User: The target is bacterial Mini-ribonuclease 3: MEKEVDVALMSPLSLAYLGDALLEIYVRERVVMSGPYRIDVLHKKAVAYVNAYTQGQFYNRIEDRLTEEEVDVLKRGRNQKKKIPRNADMNAYRKSTGVEALFGYLYLMKREERLKELLSDFFRMVEGS

The starting nanobody, numbered sequentially along its chain, is: QVQLVETGGGLVQAGGSLRLSCATSGFDFDLYGMGWYRQAPGKERELVASINFKGITNYADSVKGRFTISRDNAKNTISLEMNSLKPDDTAVYYCNIMMFLLYRNTNWGQGTQVTVSS

In silico complex, binder last:
Amino acid sequence: MEKEVDVALMSPLSLAYLGDALLEIYVRERVVMSGPYRIDVLHKKAVAYVNAYTQGQFYNRIEDRLTEEEVDVLKRGRNQKKKIPRNADMNAYRKSTGVEALFGYLYLMKREERLKELLSDFFRMVEGS
Amino acid sequence: QVQLVETGGGLVQAGGSLRLSCATSGFDFDLYGMGWYRQAPGKERELVASINFKGITNYADSVKGRFTISRDNAKNTISLEMNSLKPDDTAVYYCNIMMFLLYRNTNWGQGTQVTVSS
């Protein structure tokens, strides 16, 4: 029996779980290809991209440029209730979850060109371009 | 769609020089590193020079000191200046993006033939 997964009905936390890993791997390639650098320097550079504050800023940057469908996923991820790490900015952490959910969604929907667009914009934001 | 167009190849005597050019379109050129590759008949394609998005260059030992890679972000091009050419440099030369996860399915261009006669 063929099983179909309706990505539009997936839990936003499941989408964000995947999106977290996707952002991490794309960022790690970015920082590796920016060198050569020692491994400890690579870790430090990657953290500058994959943190709640930075991803929260990306949320603010893209929100008004998304389609209605994409905004829905972004906000559903942001609105999830979950425990926040001690000393974390609640607003930034929630927004970062929204960004992760959007990336997970686009990946599962196989929207590679859109992923490339948003990821390129993310790199420009973090790197000051 | 990513497009990669190599030009500037030709026939040259050993010890001569050539300058290759790679015109690109369909991606944010200034964000990504680029590489020049070559493939001689019966051999695997090999990276000969790279330039990352910060302008840091790297060269294969076989071409170090003879080849110079450069980029022009205003024109979305990279170049390969090849000096002191040797018969062993005979190959088809290609450029490509060095962001492998996002662009792993980018098609190669036609390349440009470099032939160095002794």

Expert: All structures and effects discussed here come from computation, not from experiment.

User: Does binding get better or worse with the binder replacements F to H at position 100 and L to E at position 102?

Expert: Much worse, the predictions say. Binder F100 rests against target M33 and makes a backbone hydrogen bond to E29, while binder L102 nestles against target Y26, K116 and L119. The variant has no reliable pose. Polarity probably suits these CDR3 sites poorly, though neither replacement can be blamed alone.

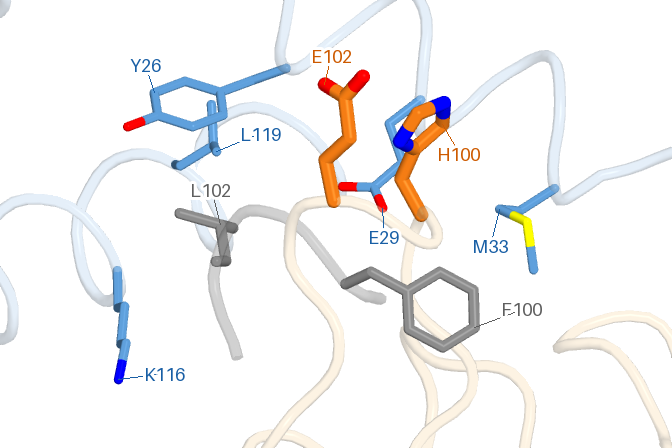
F to H at position 100 and L to E at position 102 on the earlier pose, with old side chains gray, new ones orange, and target Y26, E29, M33, K116 and L119 blue. These views use one predicted model apiece and draw its polar contacts as dashes; the text goes by what most predictions agree on, which may be fewer bonds.

User: Can I order D to Q at position 30 without losing binding?

Expert: No, predicted binding drops sharply. Binder D30, in CDR1, forms a salt bridge with target R124. Glutamine lacks the negative charge, which may be why the variant cannot be confidently placed.

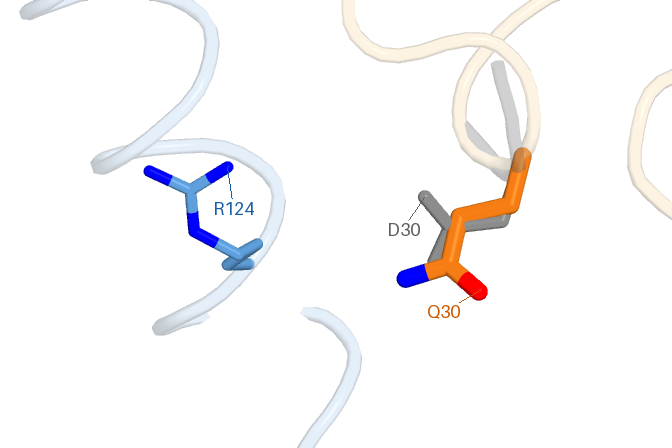
D to Q at position 30, with target R124.

User: Would L to R at position 101 bind any differently from the running best?

Expert: Yes, far more weakly, as modelled. Binder L101, in CDR3, lies against target I25, Y26 and E29, with a backbone hydrogen bond to E29. Arginine gives no convincing complex, suggesting that a possible charge pairing with E29 cannot replace leucine's fit.

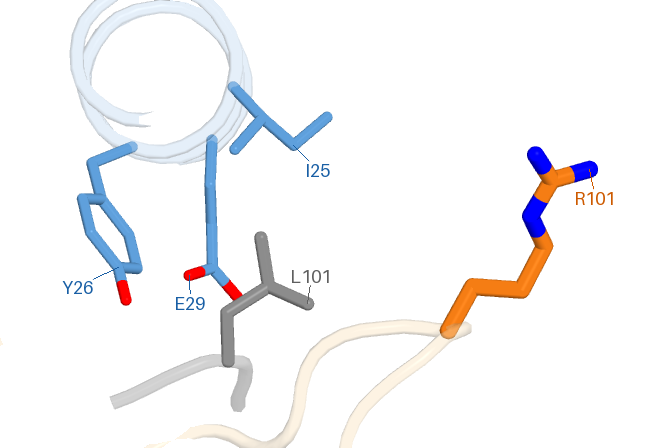
L to R at position 101 on the earlier pose, with target I25, Y26 and E29.

User: Does L to N at position 101 make a better or worse binder?

Expert: A much worse one, by prediction, with no dependable pose. Asparagine is near leucine's size but polar, so it probably covers target I25 and Y26 less favorably.

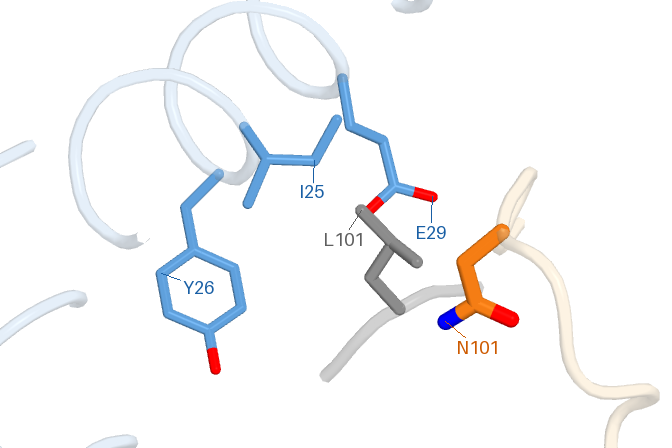
L to N at position 101 on the earlier pose, with target I25, Y26 and E29.

User: True or false: L to K at position 101 would boost affinity.

Expert: False; computed affinity falls steeply, and the binder's placement becomes uncertain. Lysine's long, charged chain apparently cannot reproduce leucine's branched, nonpolar packing.

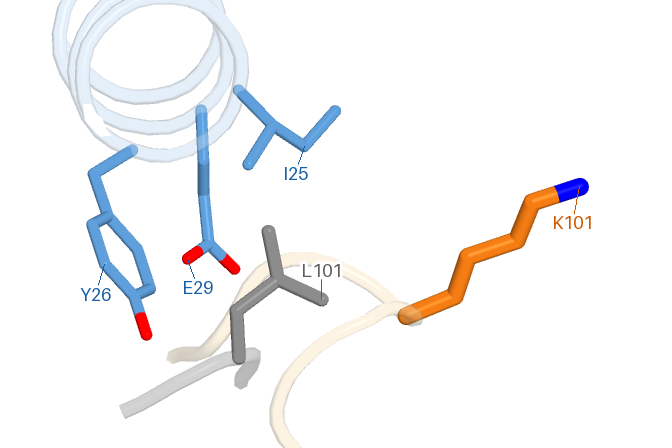
L to K at position 101 on the earlier pose, with target I25, Y26 and E29.

User: Is binding better or worse with M to N at position 99 and L to D at position 102?

Expert: Far worse, in the model. Binder M99 touches target E29 and F123, and binder L102 covers target Y26, K116 and L119. No trustworthy pose remains. Shorter, polar side chains probably sacrifice hydrophobic contact, but their separate effects are unknown.

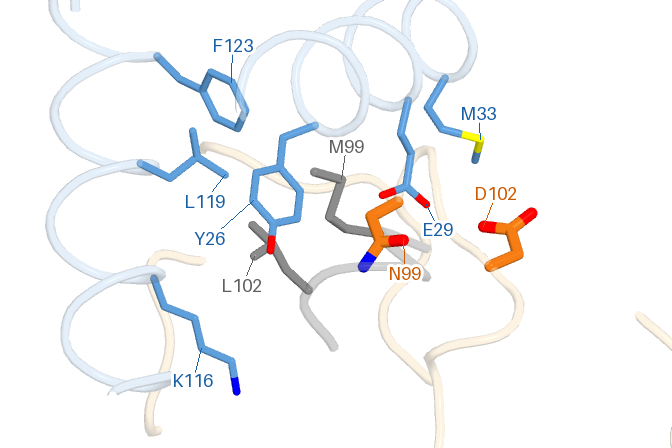
M to N at position 99 and L to D at position 102 on the earlier pose, with target Y26, E29, K116, L119 and F123.

User: Can I order D to S at position 30 with I to N at position 56 and keep binding?

Expert: No, a large loss is expected, with no clear binding arrangement. Binder I56, in CDR2, only grazes target S34 and G35. Losing the salt bridge to target R124 is a plausible cause, as with glutamine, though this round does not isolate it.

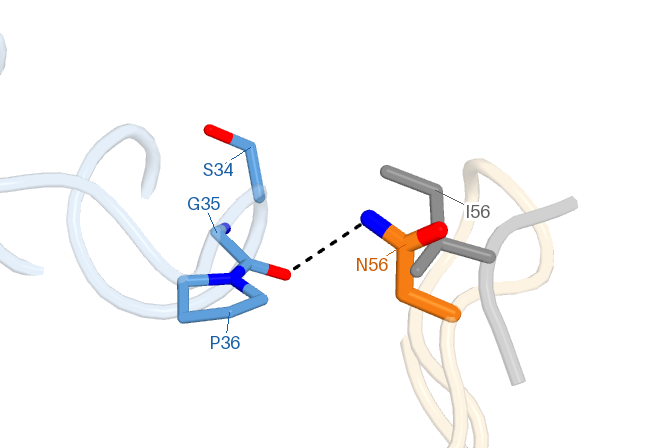
I to N at position 56, with target S34, G35 and P36.

User: Would N to T at position 52 change binding relative to the running best?

Expert: Yes, it is predicted to weaken. Binder N52, in CDR2, hydrogen bonds to the backbone of target S34 and G35, where a helix gives way to a loop. Threonine leaves the pose in doubt, perhaps because its shorter side chain cannot reach that backbone.

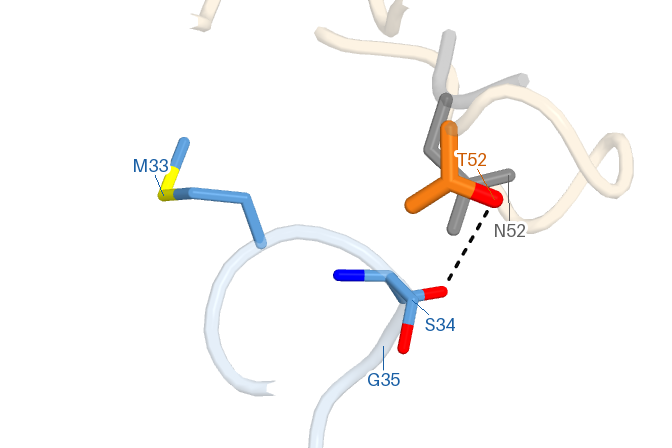
N to T at position 52, with target M33, S34 and G35.

User: Does F to H at position 53 give a better or worse binder?

Expert: A better one, by prediction, and it becomes the running best. Histidine sits against target R30 and S34 as phenylalanine does, while binder N52 loses its hydrogen bond to target G35. A more polar ring may suit these polar neighbors, but the contacts do not explain the gain.

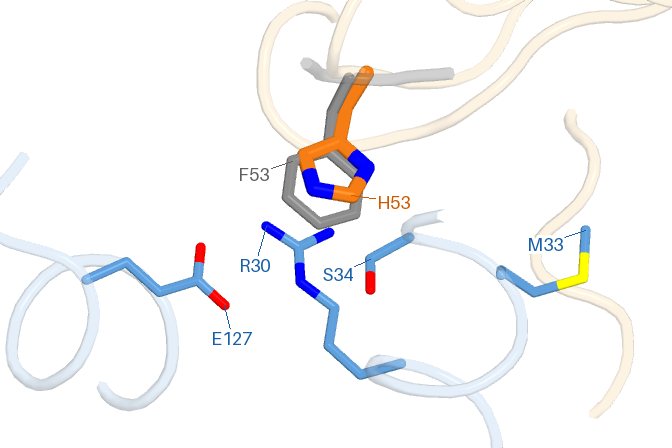
F to H at position 53, with target R30, M33, S34 and E127.

User: True or false: adding L to Y at position 101 would raise affinity.

Expert: False; modelled affinity drops greatly. Leucine's contacts with target I25, Y26 and E29 give way to an unresolved pose. Tyrosine offers ample packing surface, so shape probably matters here too.

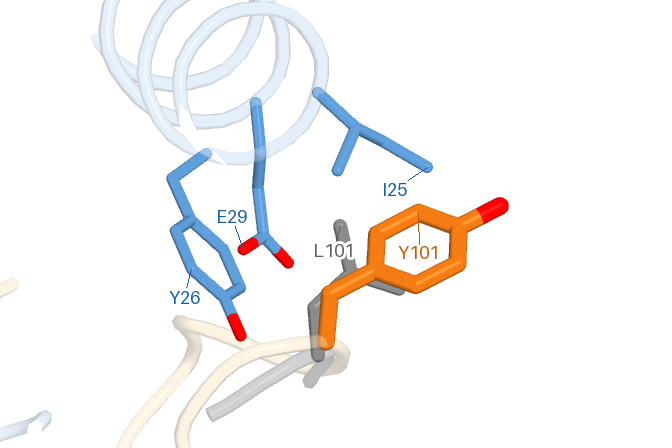
L to Y at position 101, with target I25, Y26 and E29.

User: Does binding get worse or better with L to S at position 101?

Expert: Much worse, as computed, with no credible complex. Small, polar serine likely leaves bare the target patch that leucine covers.

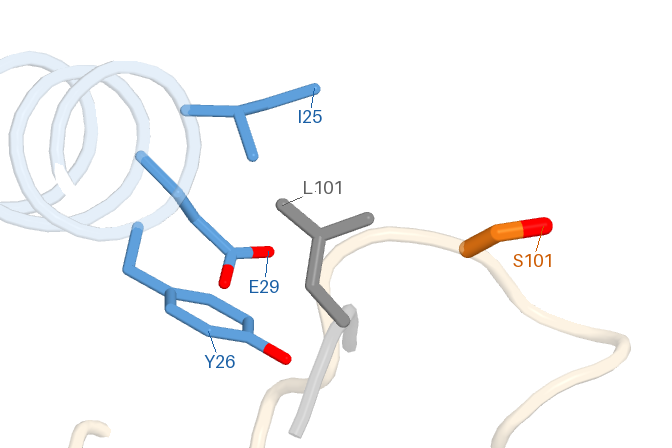
L to S at position 101 on the earlier pose, with target I25, Y26 and E29.

User: Can I order D to Y at position 30 without worrying about binding?

Expert: No, binding is expected to fall heavily, and the pose is unreliable. Like glutamine and serine, tyrosine cannot form the salt bridge to target R124, which points to a need for negative charge.

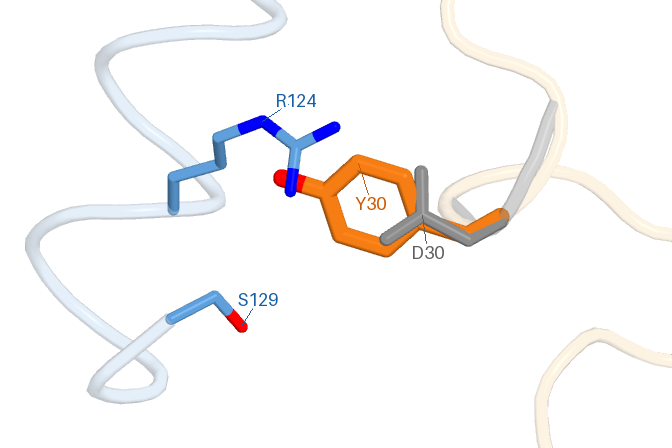
D to Y at position 30 on the earlier pose, with target R124 and S129.

User: Would L to W at position 31 bind differently from the running best?

Expert: Yes, much more weakly in the predictions. Binder L31, in CDR1, fits against target S120 and R124 and makes a backbone hydrogen bond to target R30. Tryptophan yields no settled placement, possibly because it is too bulky.

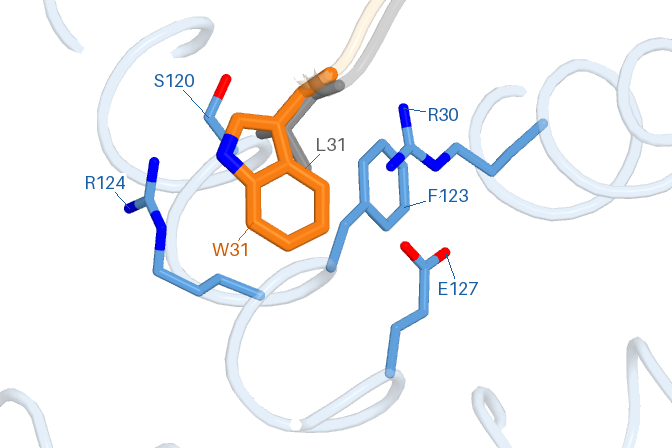
L to W at position 31, with target R30, S120, F123 and R124.

User: Is the binder better or worse with Y to D at position 32?

Expert: Far worse, as modelled. Binder Y32, in CDR1, hydrogen bonds to target S120 and leans on F123. With aspartate the pose is uncertain; it probably lacks the reach for either contact.

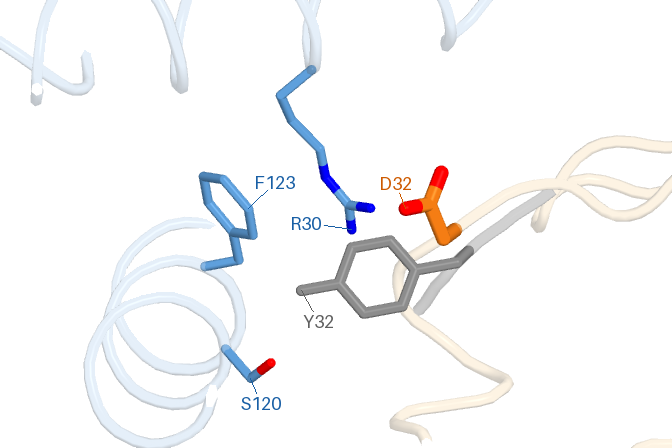
Y to D at position 32 on the earlier pose, with target R30, S120 and F123.

User: True or false: M to G at position 99 with F to Y at position 100 would boost affinity.

Expert: True, predicted affinity rises greatly, and both replacements join H53 in the running best. Glycine gives up methionine's packing against target E29 and F123, only brushing E29. Binder Y100 presses against target E29 and M33, where F100 in the preceding design offers just a backbone hydrogen bond to E29.

Elsewhere, binder L102 gains a backbone hydrogen bond to target K116 but loses its packing with L119, and binder Y32 no longer rests on target F123. Glycine's flexibility may let CDR3 settle around the tyrosine, but the credit belongs to the pair.

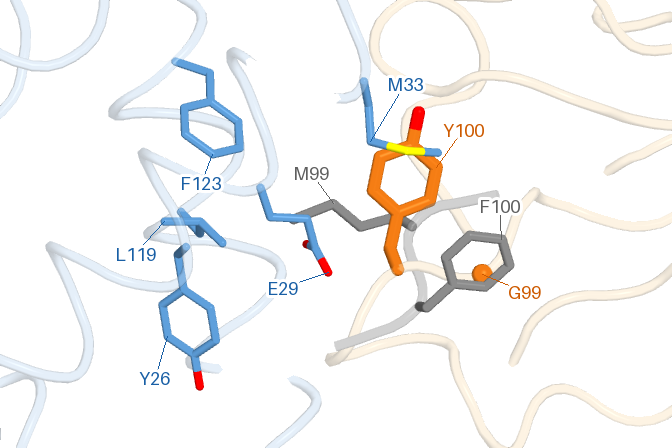
M to G at position 99 and F to Y at position 100, with target Y26, E29, M33, L119 and F123.

User: Does binding get better or worse with Y to F at position 32?

Expert: Much worse, according to the predictions. In the running best, binder Y32 only skims target R30, S120 and F123, yet removing its hydroxyl leaves no convincing pose. Those light contacts do not account for so large a loss.

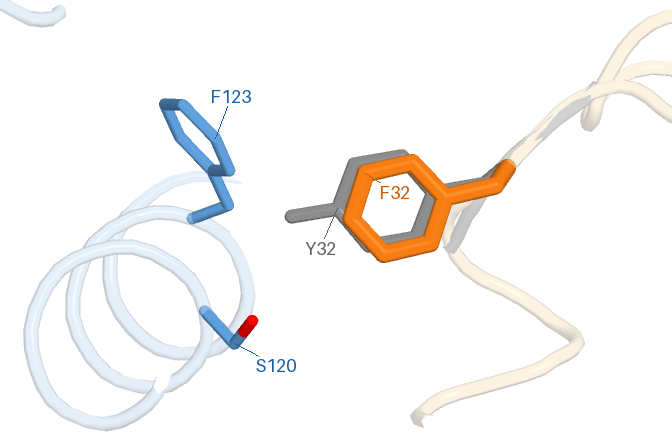
Y to F at position 32, with target S120 and F123.

User: Which design is best overall?

Expert: It carries F to H at position 53, M to G at position 99 and F to Y at position 100. Its interface is confidently modelled, and it is predicted to bind far better than the start.

Its sequence is: QVQLVETGGGLVQAGGSLRLSCATSGFDFDLYGMGWYRQAPGKERELVASINHKGITNYADSVKGRFTISRDNAKNTISLEMNSLKPDDTAVYYCNIMGYLLYRNTNWGQGTQVTVSS

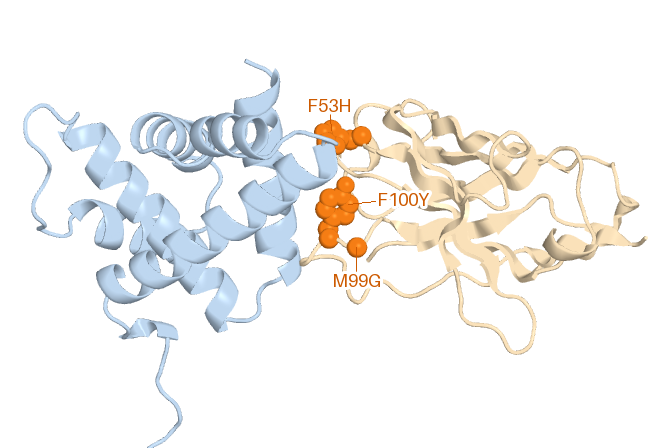
The final complex, with the target pale blue, the binder pale orange and side chains differing from the start as orange spheres.

User: What does this target want from a binder?

Expert: The predictions favor hydrophobic CDR3 packing against the target's helices: binder L101 on target I25, Y26 and E29, and binder L102 on target Y26, L115 and K116. They also favor flexible G99 together with aromatic Y100, which covers target E29 and M33.

Polar contacts complete the modelled interface. Acidic binder D28 and D30 pair with target R124, and binder R104 with target E112, although positions 28 and 104 are never varied. Binder N52's amide reaches the target backbone from M33 to G35, and binder H53 is preferred to phenylalanine beside target R30 and S34.

In the binder, the predictions argue against neutral residues at 30, tryptophan at 31, replacing tyrosine at 32, threonine at 52, and charged, polar or bulky aromatic side chains at 101. Acidic residues at 102 also look unfavorable, though they appear only in paired replacements.